A Minibinder on the Strand Edges of a Pantoea Protein

The surface covered by the binder was a long stretch of the DUF1120 domain-containing protein from Pantoea. It consisted of the strand at the end of the target chain, a segment running alongside it, and nearby loops, and it offered backbone hydrogen bonds, nonpolar side chains and scattered charges. The binder was a 79-residue miniprotein. All structures and binding effects described here came from computation, not measurement.

Target sequence: MMNKMMKTACALAVLAASANVMAESVELKVIGTISPPSCKPTLSGSGGIDYGSILSDSLDPTGYTKLADKETQLSIVCDAPAKVAIQAVSGRKDSTVSDGAEGASGAAAPVSEVGLPAGFGVVGLGMVGETKVGAYGVAISDVTLDSTAAKAIQSDDKQSWNDSNASSLYKADGSTSYLSWSQAGEVAPAAFENMNAKLTVKTYLNKTSDLDLSKPVQLDGLTTIELVYL

Starting binder sequence: QPPPPGRRTRILIFIGNGGYPPAIFSDEDNFDEDREMLEEMRREAEEIEDPERRERYERMLREAEEHFEEFEEEYRRSQ

Co-folded model of the target and the binder:
Amino acid sequence: MMNKMMKTACALAVLAASANVMAESVELKVIGTISPPSCKPTLSGSGGIDYGSILSDSLDPTGYTKLADKETQLSIVCDAPAKVAIQAVSGRKDSTVSDGAEGASGAAAPVSEVGLPAGFGVVGLGMVGETKVGAYGVAISDVTLDSTAAKAIQSDDKQSWNDSNASSLYKADGSTSYLSWSQAGEVAPAAFENMNAKLTVKTYLNKTSDLDLSKPVQLDGLTTIELVYL
Amino acid sequence: QPPPPGRRTRILIFIGNGGYPPAIFSDEDNFDEDREMLEEMRREAEEIEDPERRERYERMLREAEEHFEEFEEEYRRSQ
Repeated sequence: MMNKMMKTACALAVLAASANVMAESVELKVIGTISPPSCKPTLSGSGGIDYGSILSDSLDPTGYTKLADKETQLSIVCDAPAKVAIQAVSGRKDSTVSDGAEGASGAAAPVSEVGLPAGFGVVGLGMVGETKVGAYGVAISDVTLDSTAAKAIQSDDKQSWNDSNASSLYKADGSTSYLSWSQAGEVAPAAFENMNAKLTVKTYLNKTSDLDLSKPVQLDGLTTIELVYL
Repeated sequence: QPPPPGRRTRILIFIGNGGYPPAIFSDEDNFDEDREMLEEMRREAEEIEDPERRERYERMLREAEEHFEEFEEEYRRSQ
């Protein structure tokens, strides 16, 4: 049994003249559970990405149509210094307008036609009937840790990290991908209380000739991001 | 050592056109609060005047609920 005097002293010290109050500090024991840090992510604005109405005259007449980039800020705030990674998974697998097969964390884009870097991975925007609608990827930039400029780092297994494959959530080769954050000049997850980064959604529609324009073009993408403590 | 299960968070981000909901967050320690948040968003959806936009919004909330249920089941299995 733990020391019972602590509980009694706090309550009774206030009720009795000076006597019960006297037990206020002598019987006090420090009881606590050391908890690991807890982090909460947020997105700026609504966080959702809404392209609104897509006008038919804005479609490329022969090929893919690039949509305007959309941006949001990702913040991760922890109650104590923590090392945190994220993992992104598409909720629209098998709907990706891609140049190749789709893996766990994305697919290759037709980079020469949509102007995306070769390693930049994309995921799907859903189906209308049997027609794939398009694809998007998410670029990462402007990383800060505790108000100091920093960078994203990437790993397939949360053990070996690099900064050469860390500029996008999804990977063109579709390999499993975790992103974390490091100080400049290092390539290892840093502990932080506050992380900020810019996410840029880069989106293209399927070739106009492959779209069913007899129906409304409905974009229906979903990215799930999970926080992973390291 | 991995963190305790009760600290995992998932963020659902919808990419679309025409009345998509804000990003939706789910925490392992706060499943009841997550359900309350979805109910609040459903009430907001009732105020959407365009029926097609309202239906899309409500469909995505049902999808989010399915993700919450899956997430909660994974958590219970890891106990």

In the starting model, the binder's first strand paired with the target's backbone from G221 to L227, and also met target I49. Each step made swaps in the incumbent, meaning the best design so far, and was judged against it.

The first step combined R7Y and I15K. Binder R7 had rested on target S38 and Y229, while I15 lay among target I49, L125, Y136, G221 and L222. This binder was predicted to bind far more weakly than the starting design, which remained the incumbent. No reliable pose emerged. Burying a charged lysine among nonpolar groups was a likely cost, though the swap at position 7 may have contributed.

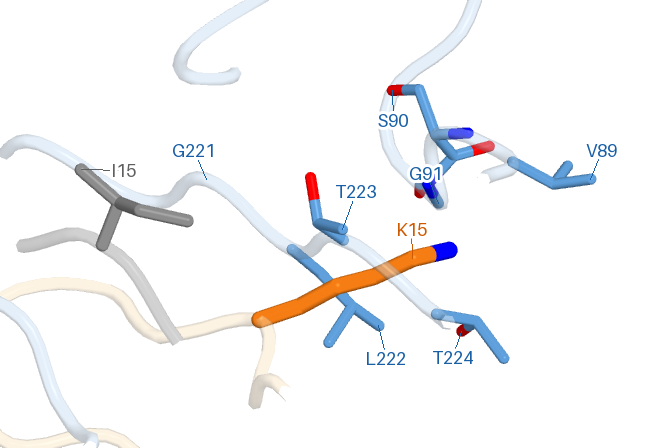
I15K laid onto the earlier pose near target G221, L222 and T223, with the old side chain gray, the new one orange and target residues blue. Throughout, dashed lines are the polar contacts of just the one model drawn; the text counts only contacts that most of the models share.

The next step paired I15L, in that same pocket, with M60L, where the binder's second helix grazed target D220. For this variant, the predicted strength of binding grew, and it became the incumbent. L15 kept the backbone bond to target G221 and touched I49, Y136 and V201, while L60 only brushed R92 and D220. Leucine, branching farther from the backbone than isoleucine, may have fitted the pocket better, but neither swap was tested alone.

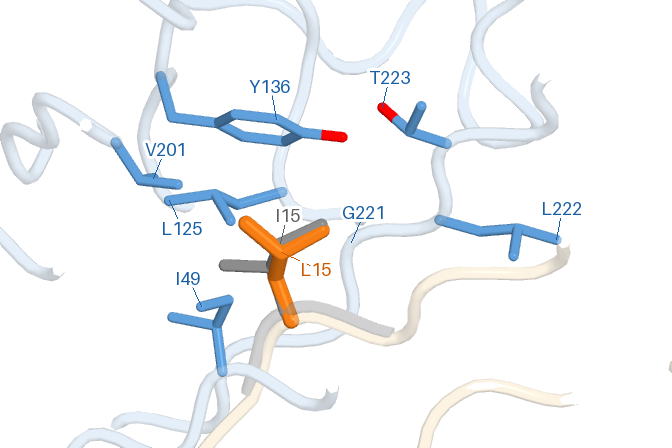
I15L among target I49, L125, Y136 and V201.

T9Y and L12F both altered the binder's first strand, where T9 had touched target P41 and L12 had touched L222. With these swaps, binding was expected to decrease relative to the incumbent, and they were dropped. Y9 added contacts with target C39, K40 and L227, and F12 with T224, but binder N17 lost hold of target Q218. The bulky rings may have shifted the strand, offsetting their wider contact.

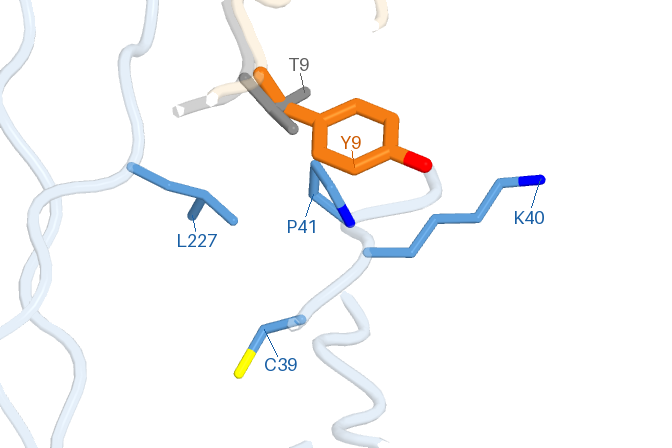
T9Y beside target C39, K40, P41 and L227.

P5W changed a binder proline that skimmed target P36, and E63V changed a helix residue that formed a salt bridge with target R92. In comparison to the incumbent, this binder showed a large loss of predicted affinity and was set aside. Its placement on the target was uncertain. Valine cannot pair with arginine and is a modest helix former, so position 63 was a plausible cause, though the tryptophan could not be excluded.

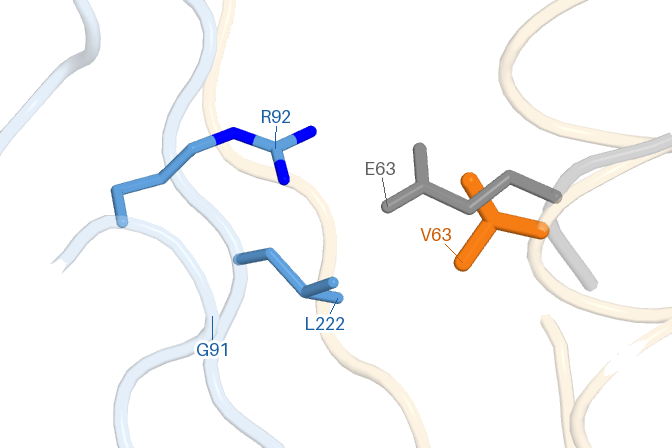
E63V near target G91, R92 and L222.

R10I came with G16Y. Binder R10 had formed a salt bridge with target E226, and G16 had made backbone bonds to target I49 and Y51. Relative to the incumbent, the variant probably bound far worse in the model, and it was not kept. No dependable pose was found. Isoleucine removed a complementary charge, and tyrosine may have crowded a close backbone approach suited to glycine.

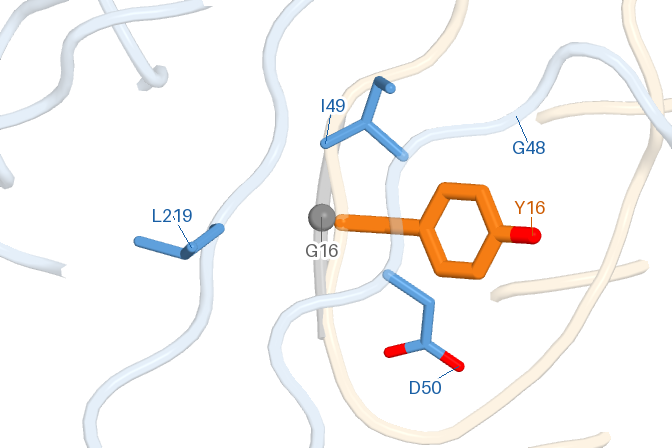
G16Y beside target G48, I49, D50 and L219.

The following step joined R8V to I13T. Binder R8 had also paired with target E226, and I13 had lain against target L43, T223 and I225. Modelled engagement of the target waned, so the incumbent stood. V8 merely grazed target L227 and Y229, while T13 kept its backbone bond but no longer reached I225. Both the lost salt bridge and a smaller, more polar residue on a nonpolar patch could have mattered.

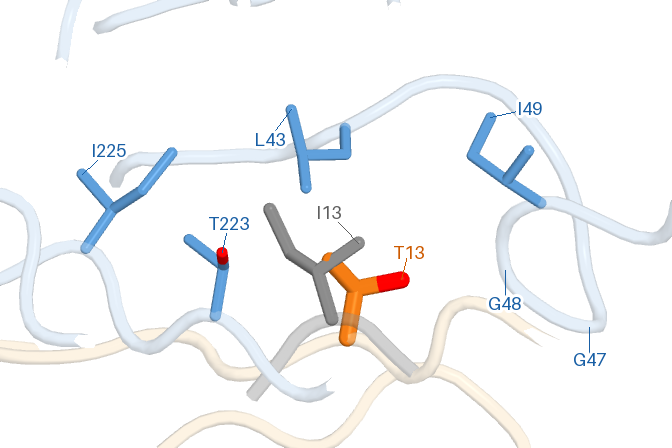
I13T near target L43, T223 and I225.

F25P altered the binder's second strand, where F25 had covered target P41, T42 and L43. It came with L60Y, at the fringe of target R92 and D220. This binder was predicted to bind more weakly than the incumbent and was discarded. P25 touched only target K40, and Y60 just skimmed L219 and D220. Proline gave up the ring's coverage and, lacking a backbone NH, may have disturbed the strand.

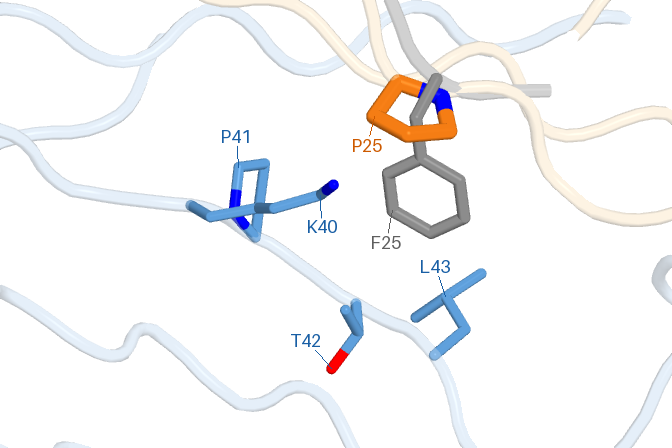
F25P beside target K40, P41, T42 and L43.

G19N and E63D followed. The backbone of binder G19 had bonded to target D50, and E63 had paired with target R92. For this variant, the computed strength of binding grew, and both swaps passed into the new incumbent. N19 formed a hydrogen bond with target S46 and lay against D50. D63 kept the salt bridge, although it sat near the like charge of target D220. An added polar contact with the charge pair preserved could explain the gain, but the credit could not be divided.

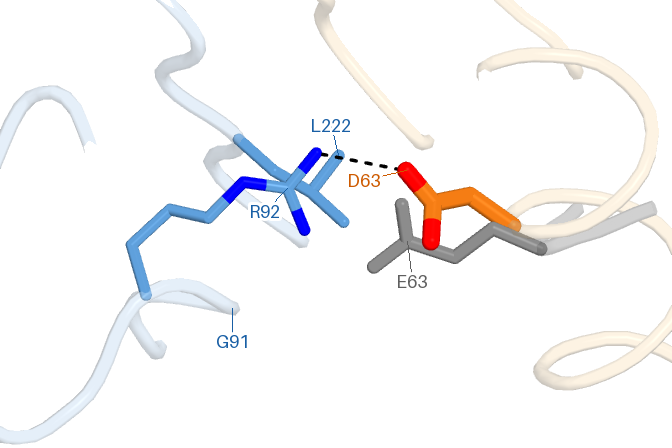
E63D near target G91, R92 and L222.

P4L was then tried with R59K. Binder P4 had only brushed target P36, and R59 had no lasting target contact in the incumbent. Binding was expected to decrease sharply, and the incumbent was retained. L4 settled against target P36, and K59 paired with D220 while approaching the positive R92. In the main strand, binder I11 lost target I225 and L15 lost V201. The peripheral gains may have come at the expense of central packing.

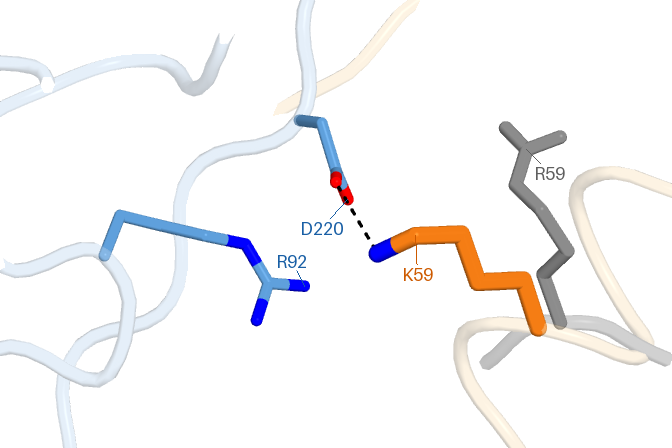
R59K near target R92 and D220.

A64V and S78A both lay in the binder's second helix, at positions without sustained target contact. In comparison to the incumbent, this binder showed a large loss of predicted affinity and was rejected. Neither new residue engaged the target, and the strand's contacts shifted only modestly, which did not explain so large a fall. Valine may have strained the binder's own helix.

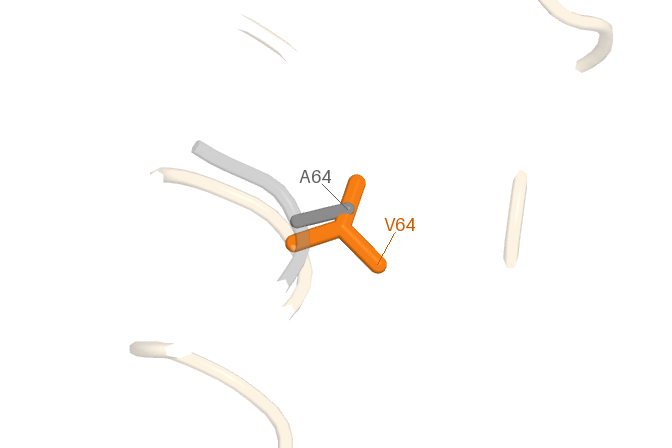
A64V, with no target residue close enough to be drawn.

L12V and L15M returned to the main strand. Binder L12 had covered target L222 and T224, and L15 had filled the pocket lined by target I49, Y136 and V201. Relative to the incumbent, the variant probably bound far worse in the model, and both leucines stayed. No trustworthy pose was obtained. Valine has less reach and methionine is longer and more flexible, so these sites may have required a particular shape as well as nonpolar character.

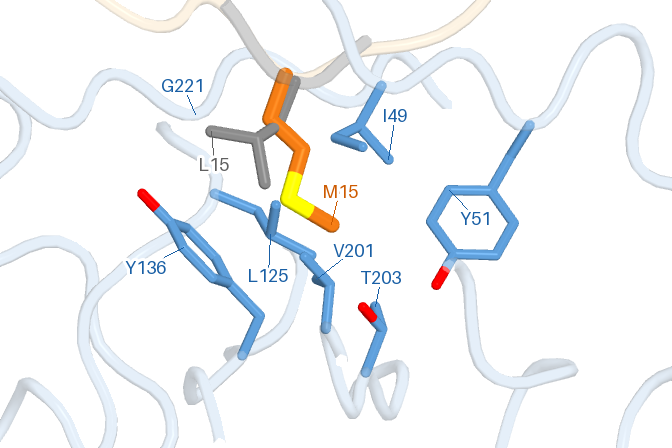
L15M among target I49, Y51, L125, Y136 and V201.

P4L, at the edge of target P36, was next paired with F25L. By this point binder F25 had no persistent target contact. Predicted engagement of the target waned greatly, leaving the incumbent in place. L4 met target P36 and L25 met K40 and P41, while binder L12 lost target T224 and P22 lost L43. Again the new contacts brought no net benefit, perhaps because the proline had usefully stiffened the binder's opening loop.

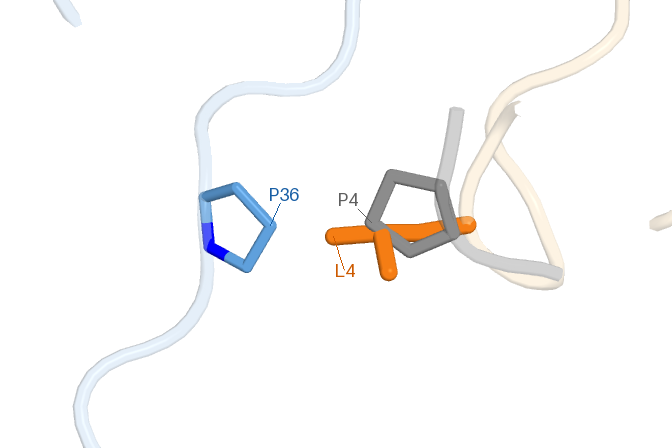
P4L beside target P36.

L38I and E40D were conservative swaps in the binder's first helix, where neither residue held steady contact with the target. This binder was predicted to bind more weakly than the incumbent and was not adopted. The new residues made no steady contact either, and binder R59 even gained a salt bridge with target D220, so the contacts left the loss unexplained. Both replacements generally favor helices less than the originals.

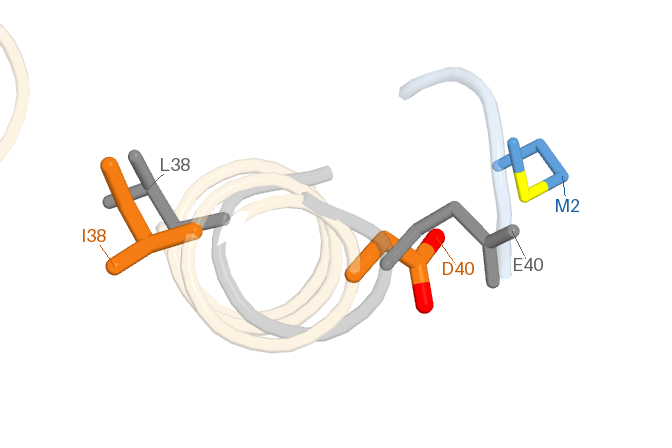
E40D and L38I, with target M2.

Another step joined P4L, by target P36, to D32E, a first-helix position with no regular target contact. For this variant, the predicted strength of binding shrank drastically, and the incumbent held. The binder could not be placed with confidence. Since D32E preserved the charge, suspicion fell more heavily on the loss of proline.

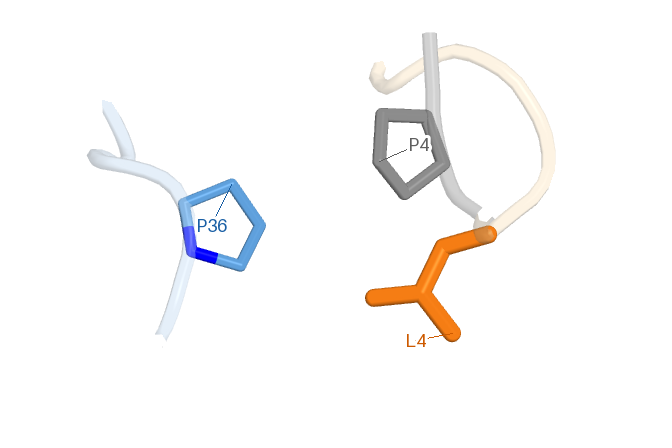
P4L near target P36.

P4L was also combined with R76E, which reversed a charge in the binder's second helix that had no steady partner on the target. Binding was expected to decrease steeply, and the pair was dropped. The pose was again uncertain. P4L had now accompanied large predicted losses with four different partners, which implicated it, although it was never tested alone.

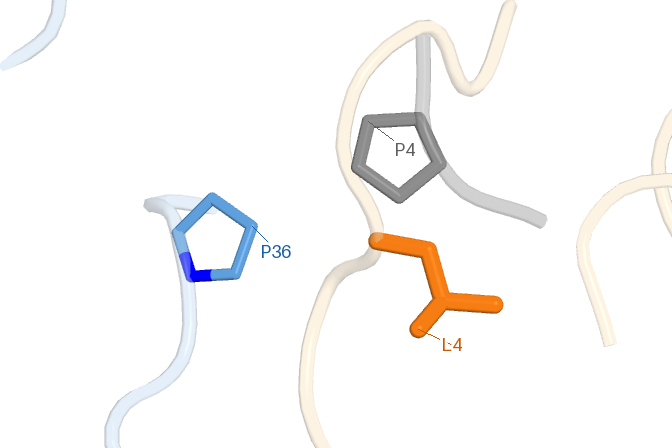
P4L and the neighboring target P36.

R10K and D63G altered two salt bridges, that of binder R10 with target E226 and that of binder D63 with target R92. In comparison to the incumbent, this binder showed a large loss of predicted affinity and was not carried forward. It had no reliable pose. Lysine kept the charge but lacked arginine's broad hydrogen-bonding group, while glycine removed the acid and probably loosened the helix.

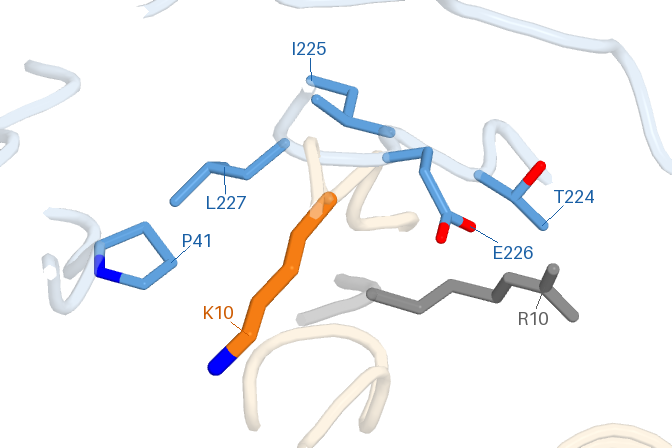
R10K laid onto the earlier pose, near target T224, I225, E226 and L227.

The best design overall carried I15L, G19N, M60L and E63D. It had a confidently modelled interface and was predicted to bind far better than the start.

Final binder sequence: QPPPPGRRTRILIFLGNGNYPPAIFSDEDNFDEDREMLEEMRREAEEIEDPERRERYERLLRDAEEHFEEFEEEYRRSQ

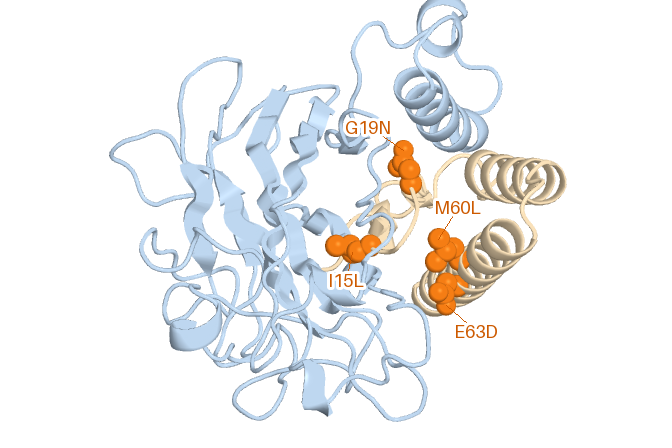
The final complex, with the target pale blue, the binder pale orange and the side chains that differ from the start as orange spheres.

On this target, the predictions favored a binder strand whose positions 9, 11, 13 and 15 paired with the backbone of target L227, I225, T223 and G221, while positions 14 and 16 bonded to target I49 and Y51. The preferred side chains were largely aliphatic: isoleucine at 11 and 13, leucine at 12 over target L222, and leucine at 15 among target I49, Y136 and V201. Beyond them, the best model had glycine at 16 and asparagines at 17 and 19 for hydrogen bonds to the target's loops. Arginines at 8 and 10 answered target E226, and an acid at 63 answered target R92.

Because swaps came in pairs, the cautions remained inferences. The predictions disfavored lysine or methionine at 15, aromatic bulk at 9, 12 or 16, smaller residues at 12 or 13, and removal of the salt bridges. They also favored keeping proline at 4, and avoiding swaps likely to weaken the binder's helices, even at positions that did not touch the target.